The target is a plasmid stabilization protein from the Rhizobium/Agrobacterium group.

Target sequence: MKLRFTPDAVRDLEELRDWLMPRSPSGHRHVVSAIRAALLRIQDQPQSGRPTARPDIREAIEPRYGFILPYTVRGNVLWVLRVYNARRHPLIWTDDSFG

Starting minibinder sequence: MLSEKILLGARELRAAFEMFPDIGEKLEEYVEEFKEFVAERAEKEGLDVDPDELAQSLYNELKDYLEAQQ

This is the structural model for those sequences.
């Protein structure tokens, strides 16, 4: 199954990198690795995500850092819609504790 | 003139390779799909862009990025 990112998800990932990379490059690597693991799970098991109020949208939960990855499947493509932390992404990115 | 959709497509590929550097073995496949997308958008929007030139530029950027991560 092919993995695609919407423009919103791309912006979320770029904002994460732009905020976190200069503050903690190792923290950015660890966060990216955790998000990747969650994405690999839903790519392998597209029905494993948590259901939402929208029947076409499920959410992968990244448990280490608390990211939520809403996604939808259209044909053989898994669309990642957002990449955000459950507590609101700007405030969560501020702490070196990710590194 | 550059299309916003073409620019977003290139940004998506950069984000995908950042998240999954192991798909770098498929770099040529993804860049070829991007080239086809550029050609389609250029035709629909009447853009004067060279899909081969843009695809080659993106390929070189992503290849350099992947090598720098090793």
């Amino acid at each position: 199954m092919k993995l695609r990112f919407t423009p919103d998800a791309v912006r979320d990932l770029e904002e994460l990198r732009d905020w976190l990379m200069p503050r903690s490059p190792s923290g950015h690597r660890h966060v990216v690795s955790a998000i990747r693991a969650a994405l690999l799970r839903i790519q392998d098991q597209p029905q494993s995500g948590r259901p939402t109020a929208r029947p076409d949208i499920r959410e992968a939960i990244e448990p280490r850092y608390g990211f939520i990855l809403p996604y939808t499947v259209r044909g053989n493509v898994l669309w990642v819609l957002r990449v955000y932390n459950a507590r609101r992404h700007p405030l969560i990115w501020t702490d070196d504790s990710f590194g | 003139m550059l299309s916003e959709k073409i620019l977003l497509g290139a940004r998506e590929l950069r984000a995908a390779f950042e998240m999954f550097p192991d798909i770098g073995e498929k770099l040529e496949e993804y860049v070829e799909e991007f080239k086809e997308f550029v050609a389609e958008r250029a035709e629909k929007e009447g853009l004067d862009v060279d899909p081969d030139e843009l695809a080659q530029s993106l390929y070189n950027e992503l290849k350099d990025y992947l090598e720098a991560q090793q």

All structures and effects on binding described here are computed, and none has been tested by experiment.

## Variant 1: Glu12Tyr

Glu12, in the binder's first helix, rests against target Arg4, Phe5 and Val10, forming a salt bridge with Arg4 and a hydrogen bond to the Phe5 backbone. According to the prediction, Glu12Tyr makes the binder worse at holding the target, so the starting design remains the current lead. The variant cannot be placed reliably, but losing the charge that pairs with Arg4 is a likely cause.

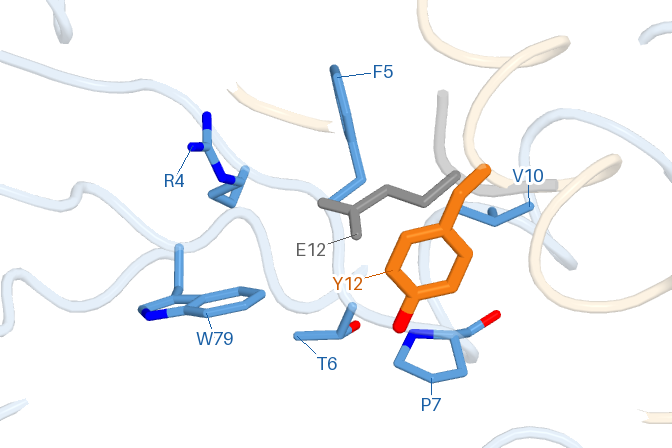
Glu12Tyr near target Arg4, Phe5 and Val10, with the old side chain in gray, the new one in orange and target residues in blue. Dashes in these pictures mark polar contacts in a single prediction; some don't hold up in repeat predictions, and the text doesn't count them.

## Variant 2: Arg11Lys

Binder Arg11, also in the first helix, forms a salt bridge with target Glu14. The model suggests that Arg11Lys may render the binder less potent than the current lead. No dependable bound structure emerges. Since lysine keeps the positive charge, arginine's reach or its broad guanidinium group probably matters too.

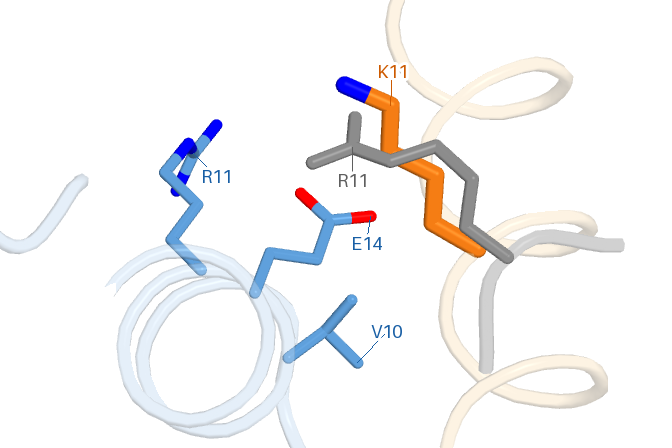
Arg11Lys in the binder, beside target Val10, Arg11 and Glu14.

## Variant 3: Glu18Arg

Glu18Arg reverses the charge of a first-helix residue that only grazes target Arg17, His28 and Val32. In terms of predicted binding, the replacement makes the binder inferior to the current lead. Its new contacts are uncertain, though repulsion from target Arg17 would be a reasonable explanation.

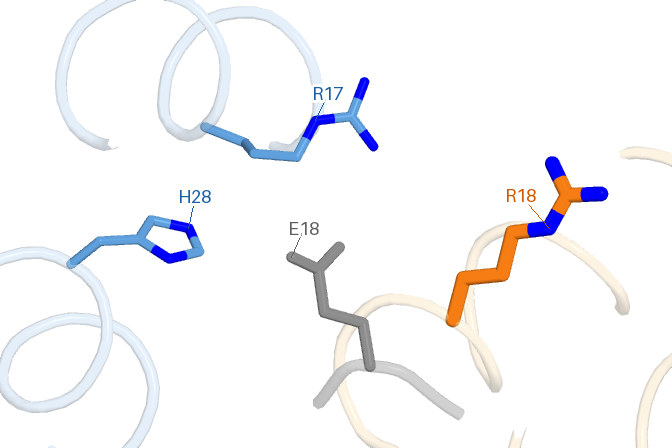
Glu18Arg with target Arg17 and His28.

## Variant 4: Arg14Tyr

Arg14, in the binder's first helix, lies close to another positive charge, target Arg17. Under Arg14Tyr, the interface is expected to become weaker than that of the current lead. The model settles on no clear arrangement. Removing a like charge might have been thought helpful, and the contacts do not explain the result.

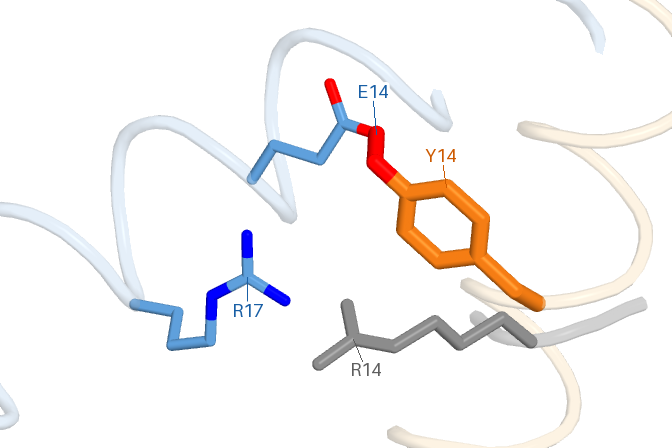
Arg14Tyr with target Glu14 and Arg17.

## Variant 5: Glu12Asp

Glu12Asp shortens the acidic side chain that reaches target Arg4 and the Phe5 backbone. With this replacement, the modeled association seems to deteriorate relative to the current lead. The bound geometry is unresolved, but aspartate, one methylene shorter, may be unable to reach both partners.

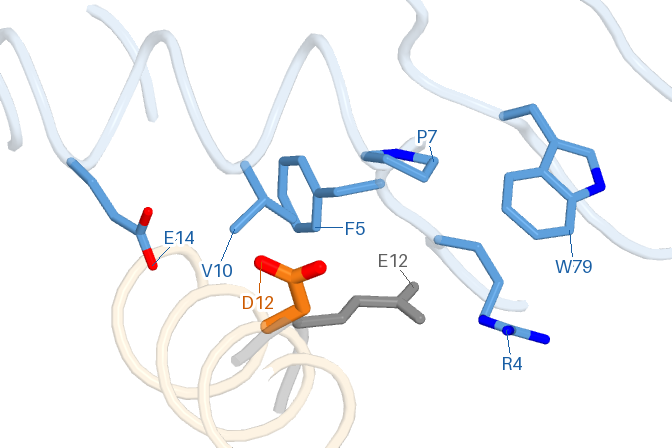
Glu12Asp superimposed on the current lead's pose, near target Arg4, Phe5 and Val10.

## Variant 6: Glu12Leu

Glu12Leu puts a hydrophobic side chain where glutamate meets target Arg4, Phe5 and Val10. According to the prediction, this binder holds the target less well than the current lead does. Its position on the target is in doubt. Leucine could offer nonpolar contact, but it can form neither of the carboxylate's polar interactions, which likely accounts for the loss.

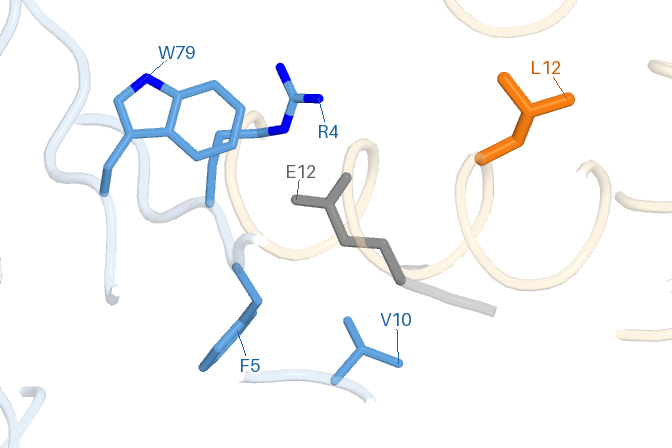
Glu12Leu overlaid on the current lead's pose, with target Arg4, Phe5, Val10 and Trp79.

## Variant 7: Glu12Gln

Glu12Gln turns the carboxylate that pairs with target Arg4 into a neutral amide. By the computed comparison, this may leave the binder less potent than the current lead. No trustworthy complex is obtained. Glutamine has nearly the same size as glutamate and can still form hydrogen bonds, so this result and that for aspartate together suggest that both charge and length count.

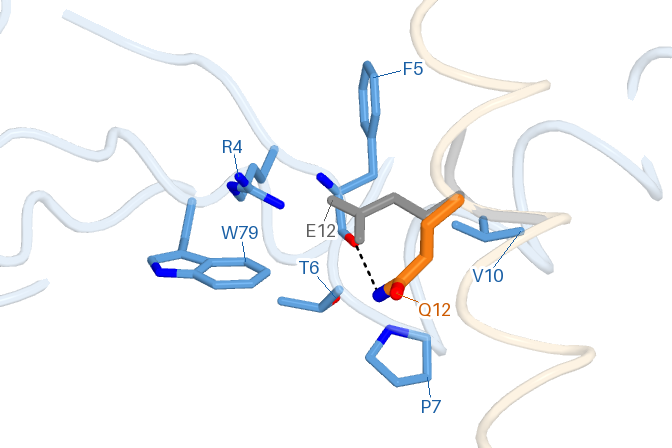
Glu12Gln among target residues including Arg4, Phe5 and Val10.

## Variant 8: Met19Glu

Met19, at the end of the binder's first helix, nestles against target Leu13, Val32 and Ile35, while its backbone hydrogen-bonds to target Arg36. In terms of modeled binding, Met19Glu presumably makes the binder inferior to the current lead. The new contacts cannot be assigned, but stripping water from a carboxylate to set it against nonpolar residues is probably costly.

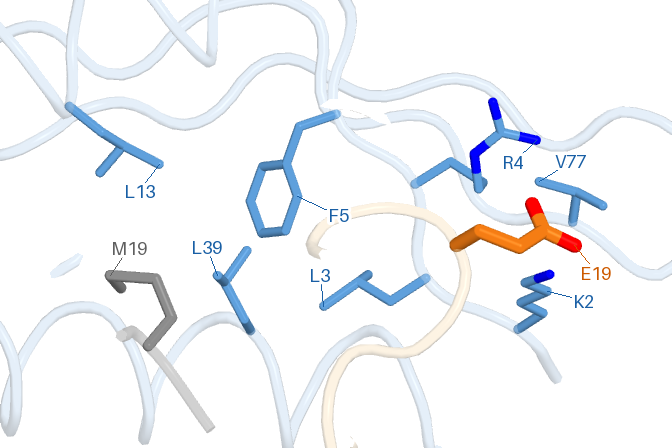
Met19Glu laid onto the current lead's pose, with target residues including Phe5, Leu13 and Leu39.

## Variant 9: Ile23Gln

Ile23 sits in the loop after the binder's first helix and has no persistent contact with the target. Under Ile23Gln, the interface is predicted to become far stronger, and this variant becomes the current lead.

Gln23 makes no lasting contact either, although binder Arg14 is no longer close to target Arg17. The contacts do not explain so large a gain. A polar residue may favor a loop shape that presents neighboring residues better, but that is conjecture.

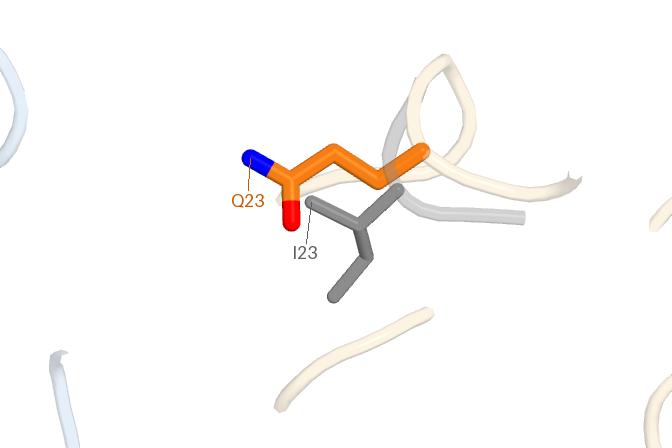
Ile23Gln, with no target residue near enough to be drawn.

## Variant 10: Met19Glu with Gln23 present

In the current lead, binder Met19 touches target Leu13, Val32, Ile35, Arg36 and Leu39 and keeps its backbone hydrogen bond to Arg36. With Met19Glu, the computed association seems to deteriorate sharply. Again no convincing bound arrangement appears. The same direction of effect in two backgrounds supports the inference that this largely hydrophobic patch tolerates an acid poorly.

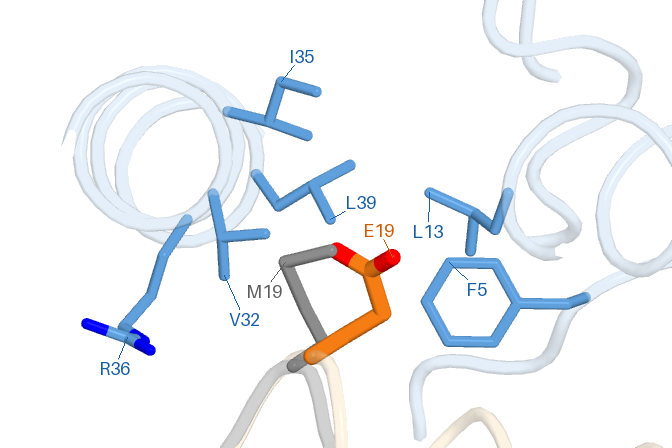
Met19Glu superimposed on the current lead's pose, among target Leu13, Val32, Ile35, Arg36 and Leu39.

## Variant 11: Arg11Leu

Arg11Leu exchanges the binder's partner for target Glu14 for a shorter, nonpolar residue. According to the prediction, it makes the binder much worse at holding the target than the current lead. The complex is too uncertain to inspect. Leucine cannot form the salt bridge, and since lysine also fell short, the site appears to favor arginine's shape as well as its charge.

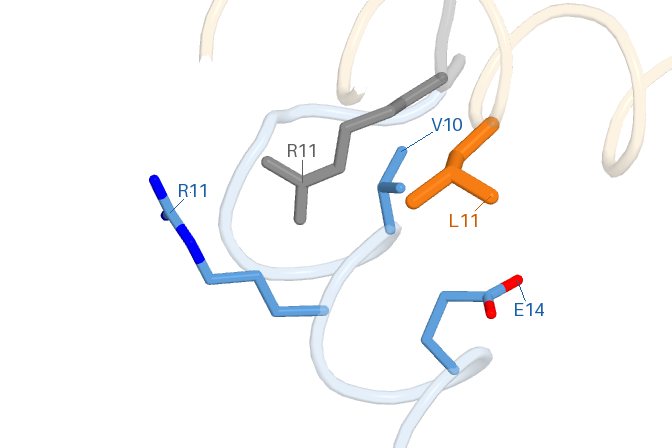
Arg11Leu in the binder, facing target Val10, Arg11 and Glu14.

## Variant 12: Leu8Tyr

Leu8, in the binder's first helix, leans on target Pro7. The model indicates that Leu8Tyr may render the binder more potent, and Tyr8 joins Gln23 in the current lead.

The tyrosine lies against target Thr6, Pro7 and Val10 and hydrogen-bonds to the backbone of target Phe5. Binder Arg11 also gains contact with Val10. The benefit plausibly comes from a ring that covers more surface while carrying a hydroxyl to the target's main chain.

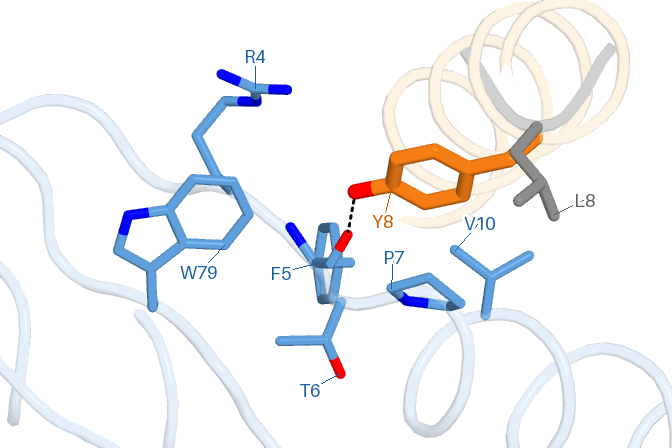
Leu8Tyr alongside target Phe5, Thr6, Pro7 and Val10.

## Variant 13: Glu12Ile

Glu12Ile introduces a branched, nonpolar side chain where glutamate still engages target Arg4, Phe5 and Val10. In terms of predicted binding, it makes the binder far inferior to the current lead.

Ile12 merely brushes Val10, and both polar interactions disappear. Nearby, binder Tyr8 loses its hydrogen bond and its contact with target Thr6, and binder Arg11 leaves Val10. Binder Arg14 again approaches the like charge of target Arg17. New contacts, from binder Phe20 to target Phe5 and binder Lys26 to target Gln43, evidently do not compensate. Glu12 may therefore help seat its neighbors.

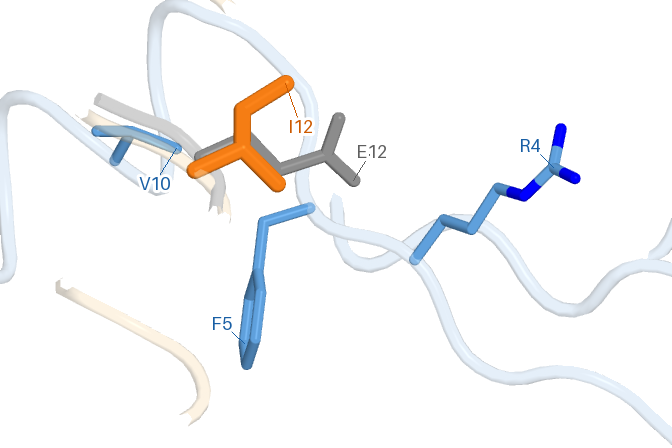
Glu12Ile with target Arg4, Phe5 and Val10.

## Variant 14: Glu12Tyr with Tyr8 and Gln23 present

Tyrosine again replaces the glutamate that links target Arg4 and the Phe5 backbone. Under Glu12Tyr, the interface is expected to become much weaker than that of the current lead.

Tyr12 retains the backbone hydrogen bond and touches target Phe5 and Val10, but no longer engages Arg4. The salt bridge from binder Glu33 to target Lys2 is also lost, and packing shifts elsewhere, with binder Met19 and Phe20 now meeting Phe5. The hydrogen bond and packing appear insufficient without the charge pair at Arg4.

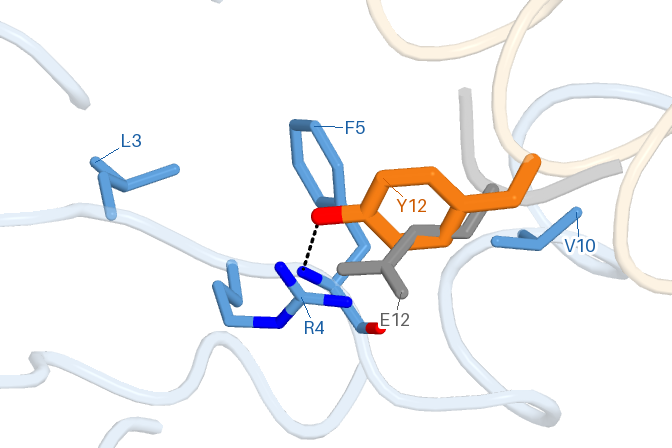
Glu12Tyr with target Leu3, Arg4, Phe5 and Val10.

## Variant 15: Glu18Tyr

In the current lead, binder Glu18 forms a salt bridge with target Arg17. With Glu18Tyr, the modeled association seems to deteriorate greatly.

Tyr18 makes only glancing contact with Arg17. Its neighbor Met19 loses the backbone hydrogen bond to target Arg36 and its packing against Arg36 and Leu39, while binder Asp22 now pairs with Arg36. Taken with Glu18Arg, this suggests that an acid here both complements Arg17 and helps keep Met19 in place.

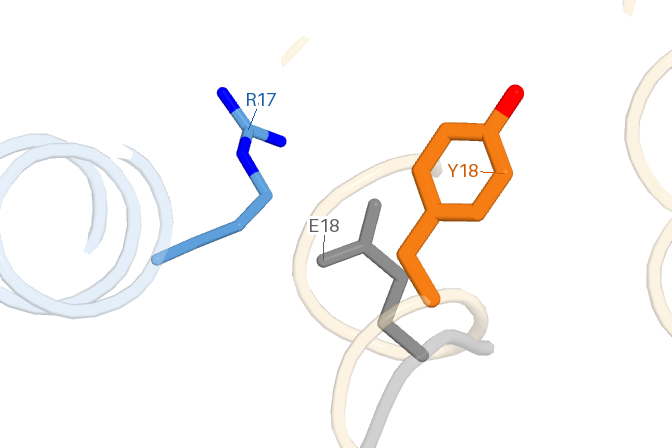
Glu18Tyr beside target Arg17.

## Variant 16: Ala16Tyr

Ala16, in the binder's first helix, scarcely reaches target Phe5. According to the prediction, Ala16Tyr makes the binder better at holding the target than the current lead, and the replacement is kept. Tyr16 packs against Phe5, probably filling space that alanine's methyl group leaves open.

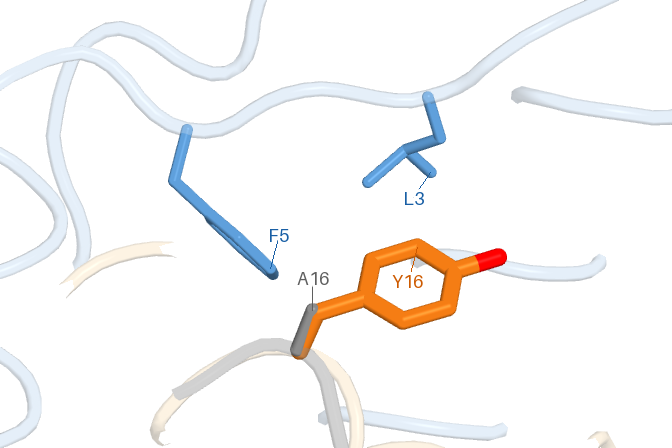
Ala16Tyr with target Leu3 and Phe5.

## What the predictions favor

The best design of the series combines Leu8Tyr, Ala16Tyr and Ile23Gln. It is predicted to bind far better than the starting design, and its interface is modeled with confidence.

Final sequence: MLSEKILYGARELRAYFEMFPDQGEKLEEYVEEFKEFVAERAEKEGLDVDPDELAQSLYNELKDYLEAQQ

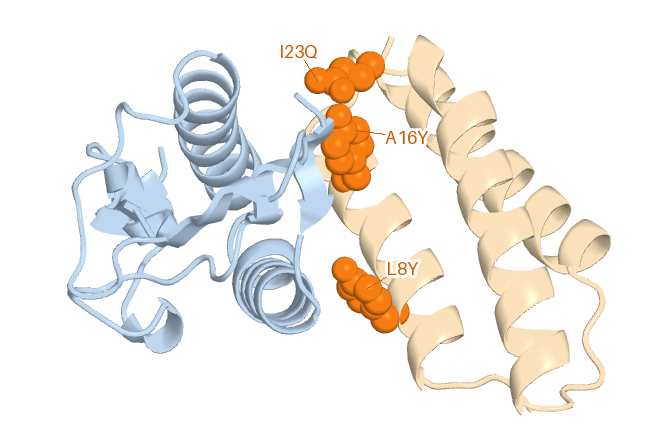
The whole final complex, with the target in pale blue, the binder in pale orange and side chains that differ from the start as orange spheres.

For this target, the predictions favor a first helix bearing well-matched charges: binder Glu12 for target Arg4 and the Phe5 backbone, binder Glu18 for target Arg17, and binder Arg11 for target Glu14, even though the target's own Arg11 is nearby. They also favor tyrosine at position 8, covering target Thr6, Pro7 and Val10 and bonding to the Phe5 backbone, and at position 16, against Phe5.

Further along, binder Met19 and Phe20 supply hydrophobic side chains for the surface formed by target Leu3, Leu13, Val32, Ile35, Arg36, Leu39 and Leu40. In the second helix, binder Tyr30 and Glu33 meet target Lys2, though neither they nor Phe20 are varied here. At loop position 23, glutamine is strongly preferred to isoleucine despite lacking steady contact with the target.

The predictions argue against an acid at position 19, lysine or leucine at 11, arginine or tyrosine at 18, and tyrosine at 14. Most consistently, they argue against shortening or neutralizing Glu12.